# Editing a helical minibinder against a bacterial FMN reductase

This site on a bacterial FMN reductase posed a problem of mixed chemistry. Aromatic and aliphatic side chains lay among charged residues, glutamines and loop backbone, so a binder had to cover nonpolar surface without stranding polar groups away from water. All structures and outcomes here came from prediction, not measurement, and real binding may differ.

Target sequence: MTVTVVGIGGSVRPDSQSERALHAALAGAREAGAKVHAVTGASLALPFYDPQVAERTDSALELVDALRSADGVIIASPGYHGTVSGLVKNALDYVEDLRGDARPYLDGRAVGCIGIAHGWQATVTTLQALRSVVHALRGWPTPLGGAVNSAETHFEPGGECGDDKVATVLRTIGRQVVEFASRS

Starting binder, 70 residues: MTRLERLQVLNQAVDQAATAIELEIIQTPDGDERDRKIRALKALRDIADHEIFLLGLKAHRDEARARRRQ

Folding the sequences together gives this model.
């Protein structure tokens, strides 16, 4: 049975470095045999999550439906002020819509986490913030996480980069997500 | 607390420990001390993270099988 891996990442601007990093990890998941789907760019421009509001925009429905169908997840966020971006965090708040599912929130799913920031400390603190959110949402962060220093690593469109260590880490994150999903 | 819940808490604790070591590595100049910290991080991930992750997979399978029998 083919597993589905959903990627969330980037900024509202198209083709950001964090979006490209996400695609590098999704390529690893695809190589491992998963079908991949990315929710990026304008699809993340969601209203601030409000637990008192039941109505959903088309973009919010697309995100929630993608996460519901996902056997594994990969999240790539730029690091702002030492932590995940407001855009990515707001998208993750919509996981609450899965609270009543047979697999509530991110239960039963491995989650690859990637932080992209200028400077090594910011990459590590952003990655830890992502993992903390994933733990709170009952997801299972992969052992390998992506701490990507934008001062040293630049991605081409589609996710290729000349930094072999970074490329290997991102592909491995994707593989770990699929391995968990395939064995569950 | 179930076995799965215990494993998830343990996984979070290991993530926190790994983060602390990574931050120390960033602040340590190149040399023997930095190399020792890098080896310590690798050892932590090779033994604890990988084993905990695989046990999490097994716990999810065991829980799913128990639900189907009920």
């Amino acid at each position: 049975m083919t597993v589905t891996v959903v990627g969330i990442g980037g900024s509202v601007r198209p083709d950001s470095q964090s979006e490209r990093a996400l695609h590098a990890a999704l390529a690893g998941a695809r190589e491992a045999g998963a079908k991949v789907h990315a929710v990026t760019g304008a699809s993340l421009a969601l209203p601030f999550y409000d637990p008192q509001v039941a109505e959903r925009t088309d973009s919010a429905l697309e995100l929630v439906d993608a996460l519901r169908s996902a056997d594994g997840v990969i999240i790539a966020s730029p690091g702002y002020h030492g932590t995940v971006s407001g855009l990515v965090k707001n998208a993750l708040d919509y996981v609450e819509d899965l609270r009543g599912d047979a697999r509530p929130y991110l239960d039963g799913r491995a989650v690859g986490c990637i932080g992209i920031a200028h400077g090594w400390q910011a990459t590590v603190t952003t990655l830890q913030a992502l993992r903390s959110v994933v733990h709170a949402l009952r997801g299972w962060p992969t052992p390998l996480g992506g701490a990507v220093n934008s001062a040293e690593t630049h991605f081409e469109p589609g996710g290729e980069c000349g930094d072999d260590k970074v490329a290997t880490v991102l592909r491995t994150i994707g593989r770990q997500v699929v391995e968990f999903a395939s064995r569950s | 607390m179930t076995r799965l819940e215990r494993l998830q808490v343990l996984n979070q604790a290991v993530d926190q420990a790994a983060t602390a070591i990574e931050l120390e590595i960033i602040q340590t100049p190149d040399g023997d001390e930095r190399d020792r910290k890098i080896r310590a991080l690798k050892a932590l991930r090779d033994i604890a993270d990988h084993e905990i992750f695989l046990l999490g997979l097994k716990a999810h399978r065991d829980e799913a099988r128990a639900r189907r029998r009920q």

In the starting model, the binder's first helix ran from target Trp140 past His135, Arg131, Gln128 and Val124 to Trp120. Its second helix crossed target Pro143 and Phe180 and reached the end of the target chain. Each variant was built on the best design so far, called the reference, and compared with it. All edits were to the binder.

## 1. Asp15Trp/Thr19Asn

Asp15Trp/Thr19Asn ranked worse than the starting design. On the first helix, Asp15 had formed a salt bridge with target Arg131 and a hydrogen bond with His135, while Thr19 had hydrogen-bonded to target Gln128. The variant could not be placed reliably. Losing the charge pair was a plausible cause, but the edits were not separated.

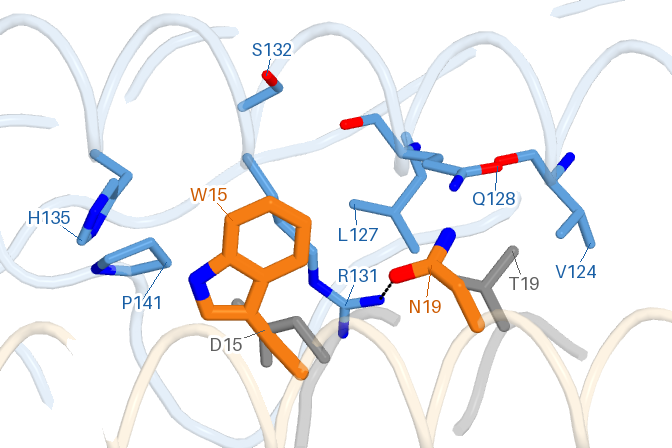
Asp15Trp/Thr19Asn near target Gln128, Arg131 and His135, with old side chains gray, new ones orange and target residues blue. Only one of the repeated predictions is pictured each time, with dashes for its possible hydrogen bonds; the discussion ignores those that don't recur across predictions.

## 2. Gln8Trp/Arg45Gln/Phe53Trp

Gln8Trp/Arg45Gln/Phe53Trp ranked better and became the reference. On the first helix, Gln8 had touched target Trp140 and hydrogen-bonded to the Arg138 backbone. Trp8 lay against target His135, Arg138 and Trp140 and bonded to the Gly139 backbone instead. Nearby, binder Asn11 gained a hydrogen bond to the backbone of target Pro141.

On the second helix, Arg45 had held a positive charge near target Arg131, whereas Gln45 made no lasting contact. Trp53 kept most of the phenylalanine's neighbours, exchanging target Ala110 for Gln176. Broader aromatic contact and relief of repulsion could both have helped, though no edit could be credited alone.

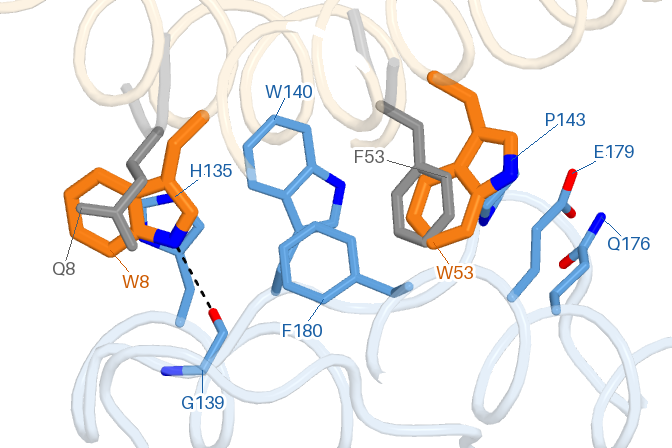
Phe53Trp and Gln8Trp with target His135, Gly139, Trp140, Pro143 and Phe180.

## 3. Leu4Arg/Leu23Thr

Leu4Arg/Leu23Thr scored far below the reference. The leucines had sat toward opposite ends of the first helix, Leu4 on target Trp140 and Leu23 on target Val124 and Thr125. No dependable arrangement emerged for the variant, perhaps because a charged residue and a small polar one were poor substitutes for these hydrophobic contacts.

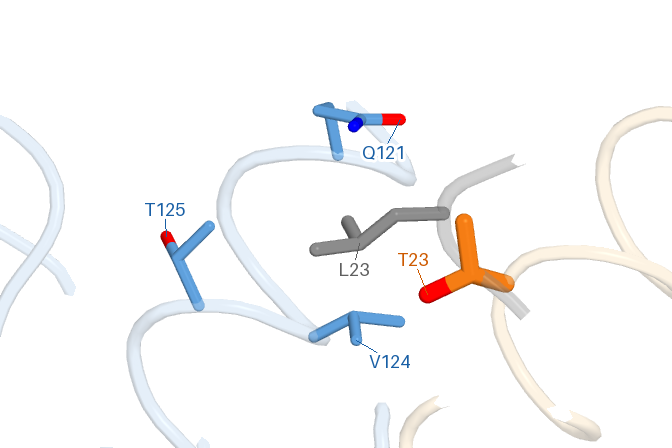
Leu23Thr beside target Gln121, Val124 and Thr125.

## 4. Asp15Tyr/Gln27Arg/Leu57Tyr

Asp15Tyr/Gln27Arg/Leu57Tyr was predicted to be severely damaging. Tyr15 rested against target Arg131 and Pro141 but could not keep the salt bridge. Arg27, like the glutamine before it, only grazed target Gln121. On the second helix, Tyr57 gave up the leucine's contacts with target Glu179 and Phe180 and instead met Arg183, hydrogen-bonding to its backbone. The losses at either 15 or 57 could have accounted for the drop.

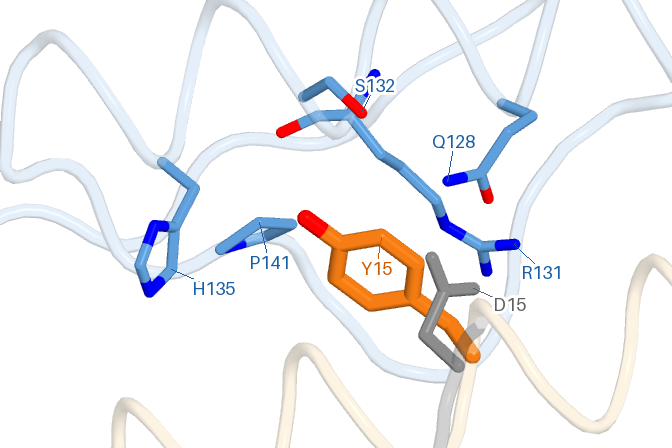
Asp15Tyr with target Arg131, His135 and Pro141.

## 5. Ile26Glu

With Ile26Glu, the design ranked lower. Ile26, late in the first helix, had leaned on target Trp120, which the glutamate hardly reached. A carboxylate prefers water to an indole face, so the edit probably sacrificed a useful hydrophobic contact.

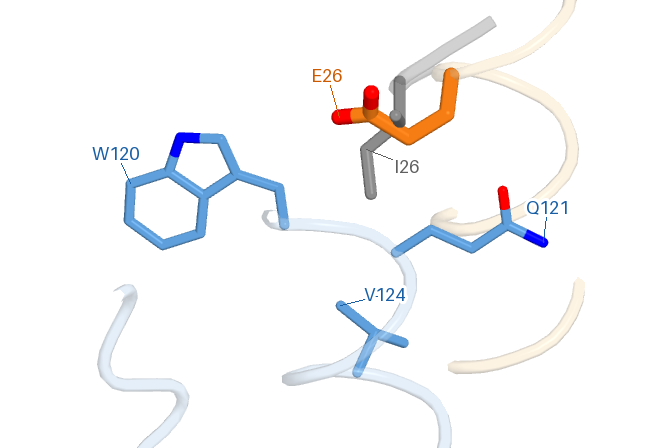
Ile26Glu near target Trp120, Gln121 and Val124.

## 6. Gly56Tyr

Gly56Tyr underperformed in silico by a wide margin. Gly56, on the second helix, had made only glancing contact with target Trp140 and Phe180, and the tyrosine settled against Trp140. That added contact did not explain the result, although such a long, rigid ring may have been hard to accommodate.

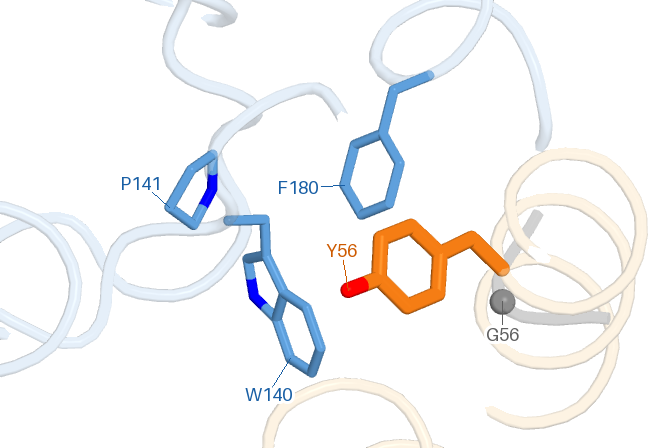
Gly56Tyr with target Trp140, Pro141 and Phe180.

## 7. Leu57Asn

The single edit Leu57Asn ranked far worse. Leu57 had lain against target Glu179 and Phe180, and with asparagine there the binder's placement became uncertain. Since the two side chains branch similarly, the likely problem was replacing hydrocarbon with a smaller, polar amide beside the target's phenyl ring.

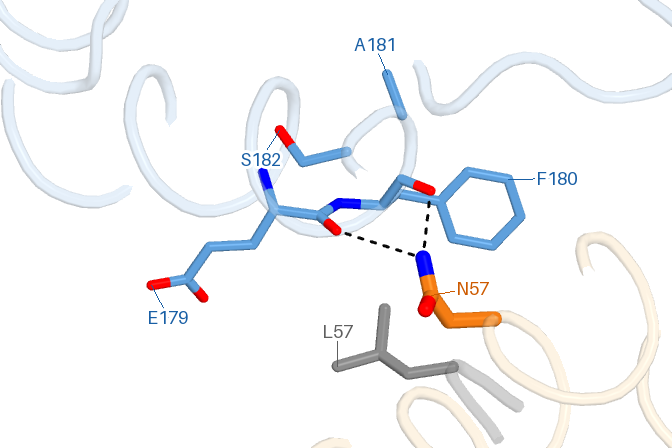
Leu57Asn beside target Glu179 and Phe180.

## 8. Gly56Ile

Gly56Ile outperformed the reference in silico and was carried forward. The isoleucine made proper contact with target Phe180, which glycine had only skimmed. Binder Trp53 gained a hydrogen bond to target Glu179, although binder Leu7, Asn11 and Trp53 lost contact with target Trp140. Set beside the tyrosine result, this suggested room for a compact aliphatic group but not a large ring. Replacing glycine may also have steadied the helix, but that alone would not distinguish isoleucine from tyrosine.

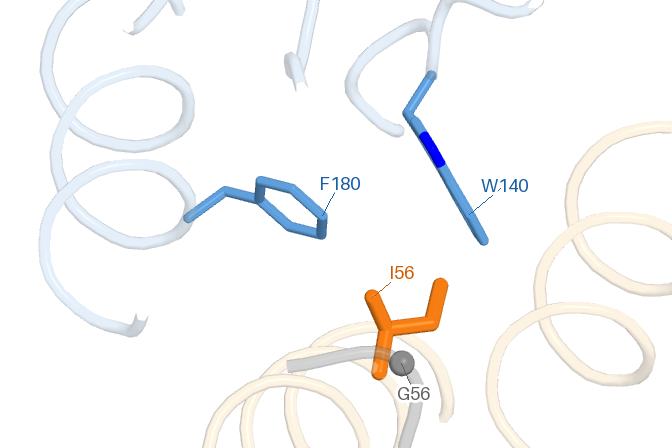
Gly56Ile with target Trp140 and Phe180.

## 9. Asp46Glu

Asp46Glu was predicted to be tolerated, ranking about level with the reference, and was not kept. Neither acid at this second-helix position engaged the target consistently. Binder His60 picked up a contact with target Gly108, to no evident benefit. The result suited an edit that preserved charge outside the contact surface.

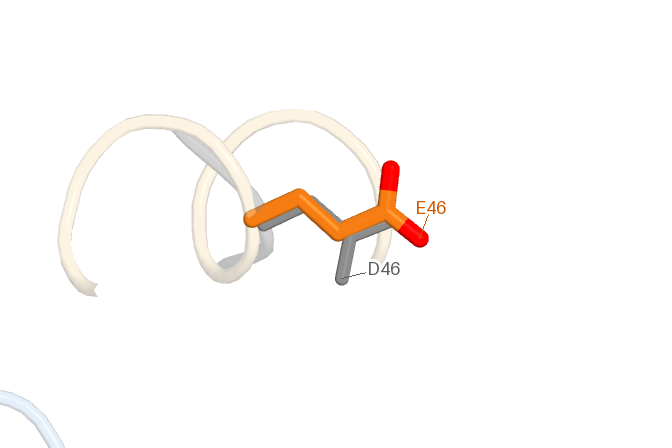
Asp46Glu, with no target residue near enough to be drawn.

## 10. Trp53Asn/Leu57Gln/Arg68Thr

Trp53Asn/Leu57Gln/Arg68Thr scored below the reference. Trp53 had covered target Pro143, Gln176 and Phe180 and bonded to Glu179, whereas Asn53 offered only a hydrogen bond to Gln176. Gln57 left the target's Phe180 patch and merely brushed Thr172 and Gln176. Thr68 lost the arginine's hydrogen bond to the backbone of target Ser184.

The binder also shifted, taking its Leu4 off target Trp140 and its His60 off target Phe180. The smaller polar side chains apparently could not hold the second helix in its former position.

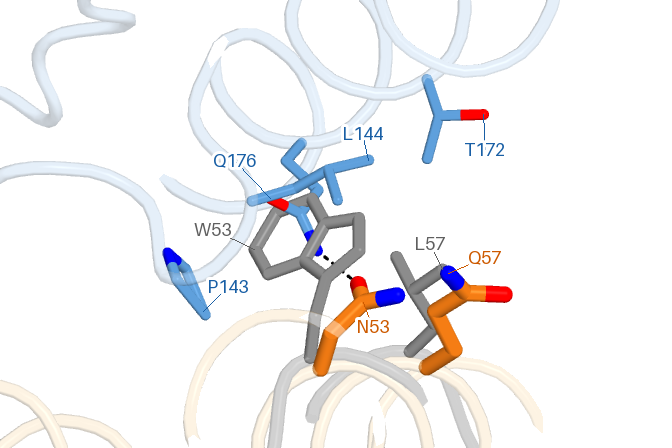
Trp53Asn and Leu57Gln near target Pro143, Thr172 and Gln176, with the old binder superimposed on the new pose.

## 11. Glu5His

Glu5His ranked lower than the reference. Neither residue, early in the first helix, had a persistent partner on the target, and binder Asn11 regained contact with target Trp140. The contacts did not account for the decline.

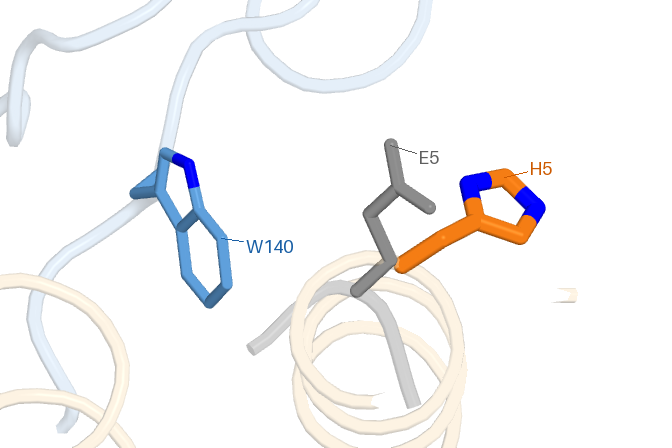
Glu5His and target Trp140.

## 12. Asp49Pro/Leu57Ala

The pair Asp49Pro/Leu57Ala ranked far lower, and its complex could not be modelled with confidence. Asp49 had been at the edge of contact with target Pro143, Leu144 and Gln176, while Leu57 had rested on target Glu179, Phe180 and Arg183. Proline could have disrupted the second helix, and alanine removed most of the leucine's nonpolar surface. Either might have been enough.

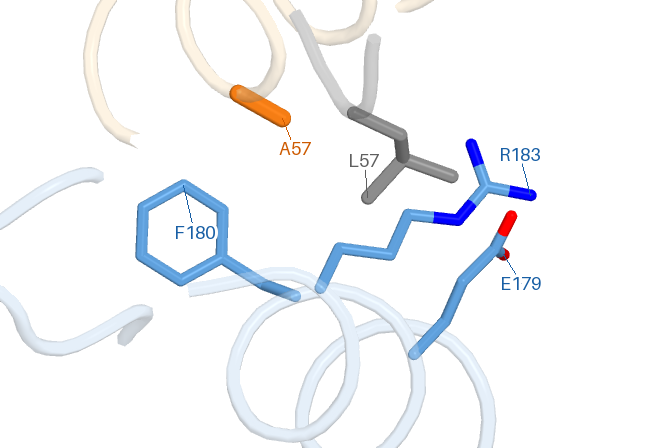
Leu57Ala with target Glu179, Phe180 and Arg183.

## 13. Trp8Tyr/Gln12Ser

Trp8Tyr/Gln12Ser underperformed in silico. Tyr8 still touched target His135 and Trp140, but its hydrogen bond went to the backbone of His135 instead of Gly139. Ser12 kept the glutamine's contact with target His135. Elsewhere, hydrogen bonds from binder Asn11 to target Pro141 and from binder Trp53 to target Glu179 disappeared, although binder Asp15 gained one to His135. Tryptophan may have fitted this target loop better, but the serine's share was unknown.

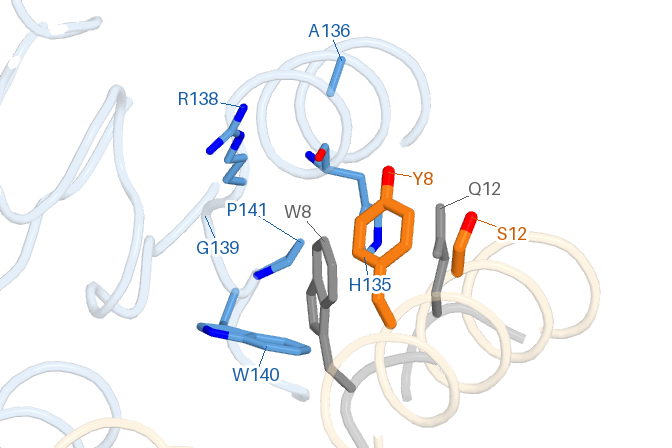
Trp8Tyr/Gln12Ser with target His135, Gly139, Trp140 and Pro141.

## 14. Leu57Phe

Leu57Phe was predicted to be highly damaging. The ring reached target Phe180 and Arg183 but no longer Glu179. Distant contacts changed too: binder Asp15 lost its salt bridge to target Arg131 and binder Asn11 its bond to the target Pro141 backbone, with both now engaging target His135. Hydrophobicity alone was evidently insufficient at 57, and the bulkier side chain may have altered how both helices sat.

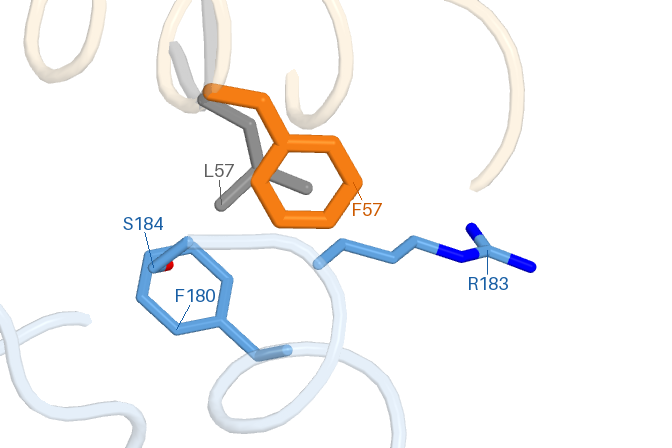
Leu57Phe near target Phe180, Arg183 and Ser184, with the old binder overlaid on the new pose.

## 15. Gln12Val/Leu23Glu/Leu57Val

Gln12Val/Leu23Glu/Leu57Val scored far below the reference. Val12 preserved the contact with target His135. Glu23 abandoned target Val124 and only just reached Gln128, while Val57 retained target Glu179 and Phe180 but lost Arg183. Putting a charge at a hydrophobic contact and shortening residue 57 were both plausible costs.

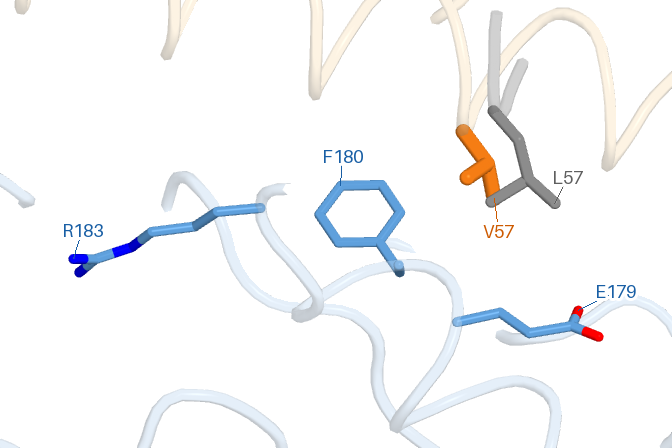
Leu57Val beside target Glu179, Phe180 and Arg183.

## 16. Leu57Val/His60Glu

Combining Leu57Val/His60Glu gave a variant that ranked far worse, with no trustworthy placement. In the reference, Leu57 and His60 had shared target Phe180 and Arg183 from successive turns of the second helix. His60 had also touched target Ser184 and hydrogen-bonded to the Phe180 backbone. Glutamate lacks histidine's ring and its hydrogen-bond donor, which may have compounded the effect of the shorter valine.

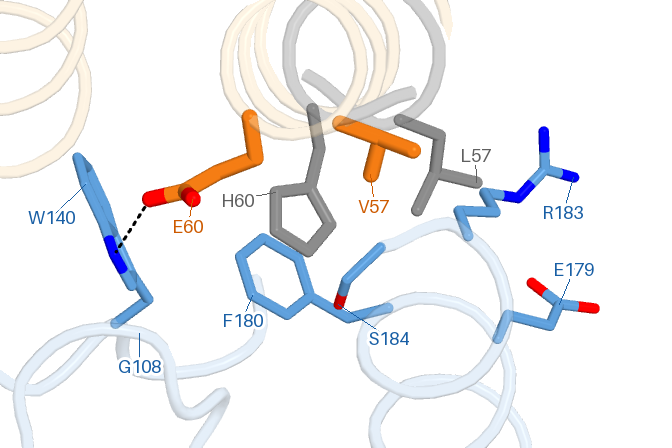
His60Glu and Leu57Val with target Gly108, Glu179, Phe180, Arg183 and Ser184.

## 17. Asp49Gln/His50Asn

Asp49Gln/His50Asn ranked higher and became the reference. Where Asp49 had scarcely met the target, Gln49 lay against target Pro143 and Leu144 and hydrogen-bonded to Gln176. Residue 50 had no stable contact before or after. Binder Trp53 gained target Ala110, and binder His60 gained target Gly108 while losing its bond to the Phe180 backbone. The longer, neutral glutamine seemed the likelier contributor, though it was not tested alone.

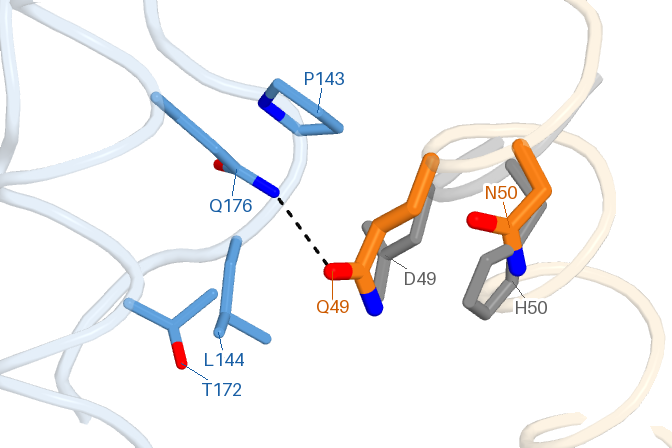
Asp49Gln/His50Asn with target Pro143, Leu144, Thr172 and Gln176.

## 18. Trp53Met

Trp53Met ranked far lower. The indole had spanned target Ala110, Thr142, Pro143, Gln176 and Phe180 and hydrogen-bonded to Glu179. Of these, methionine kept only Pro143 and Gln176. A slender, flexible side chain apparently could not replace the broad ring and its NH donor.

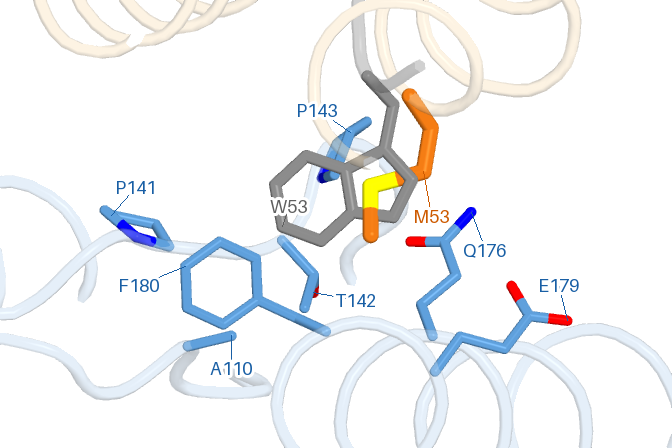
Trp53Met with target Ala110, Pro143, Gln176, Glu179 and Phe180.

## The best design and what the predictions favored

Variant 17 was the best design and ranked far above the start. It carried Gln8Trp/Arg45Gln/Asp49Gln/His50Asn/Phe53Trp/Gly56Ile.

Final sequence: MTRLERLWVLNQAVDQAATAIELEIIQTPDGDERDRKIRALKALQDIAQNEIWLLILKAHRDEARARRRQ

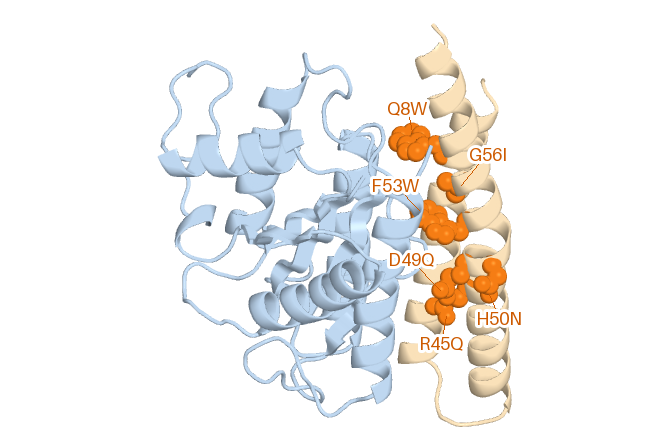
The final complex, with the target pale blue, the binder pale orange and side chains that differ from the start as orange spheres.

The predictions favored a closely fitted hydrophobic cluster around target Phe180: tryptophan at binder position 53, a compact aliphatic residue such as isoleucine at 56, and leucine at 57. Single edits supported each of these, as they did a nonpolar residue at 26 against target Trp120.

Combined edits gave less direct support for tryptophan at binder position 8 by the target's Trp140 loop, aspartate at 15 opposite target Arg131, and a neutral residue at 45. They likewise favored glutamine at 49 reaching target Gln176, histidine at 60 beside target Phe180, and leucines at 4 and 23 on target Trp140 and Val124.

The choices to avoid, by these predictions, were polar or charged replacements at the hydrophobic contacts, a slimmer side chain at 53, aromatic rings at 56 or 57 and, more tentatively, loss of the acid at 15 or a proline within the second helix.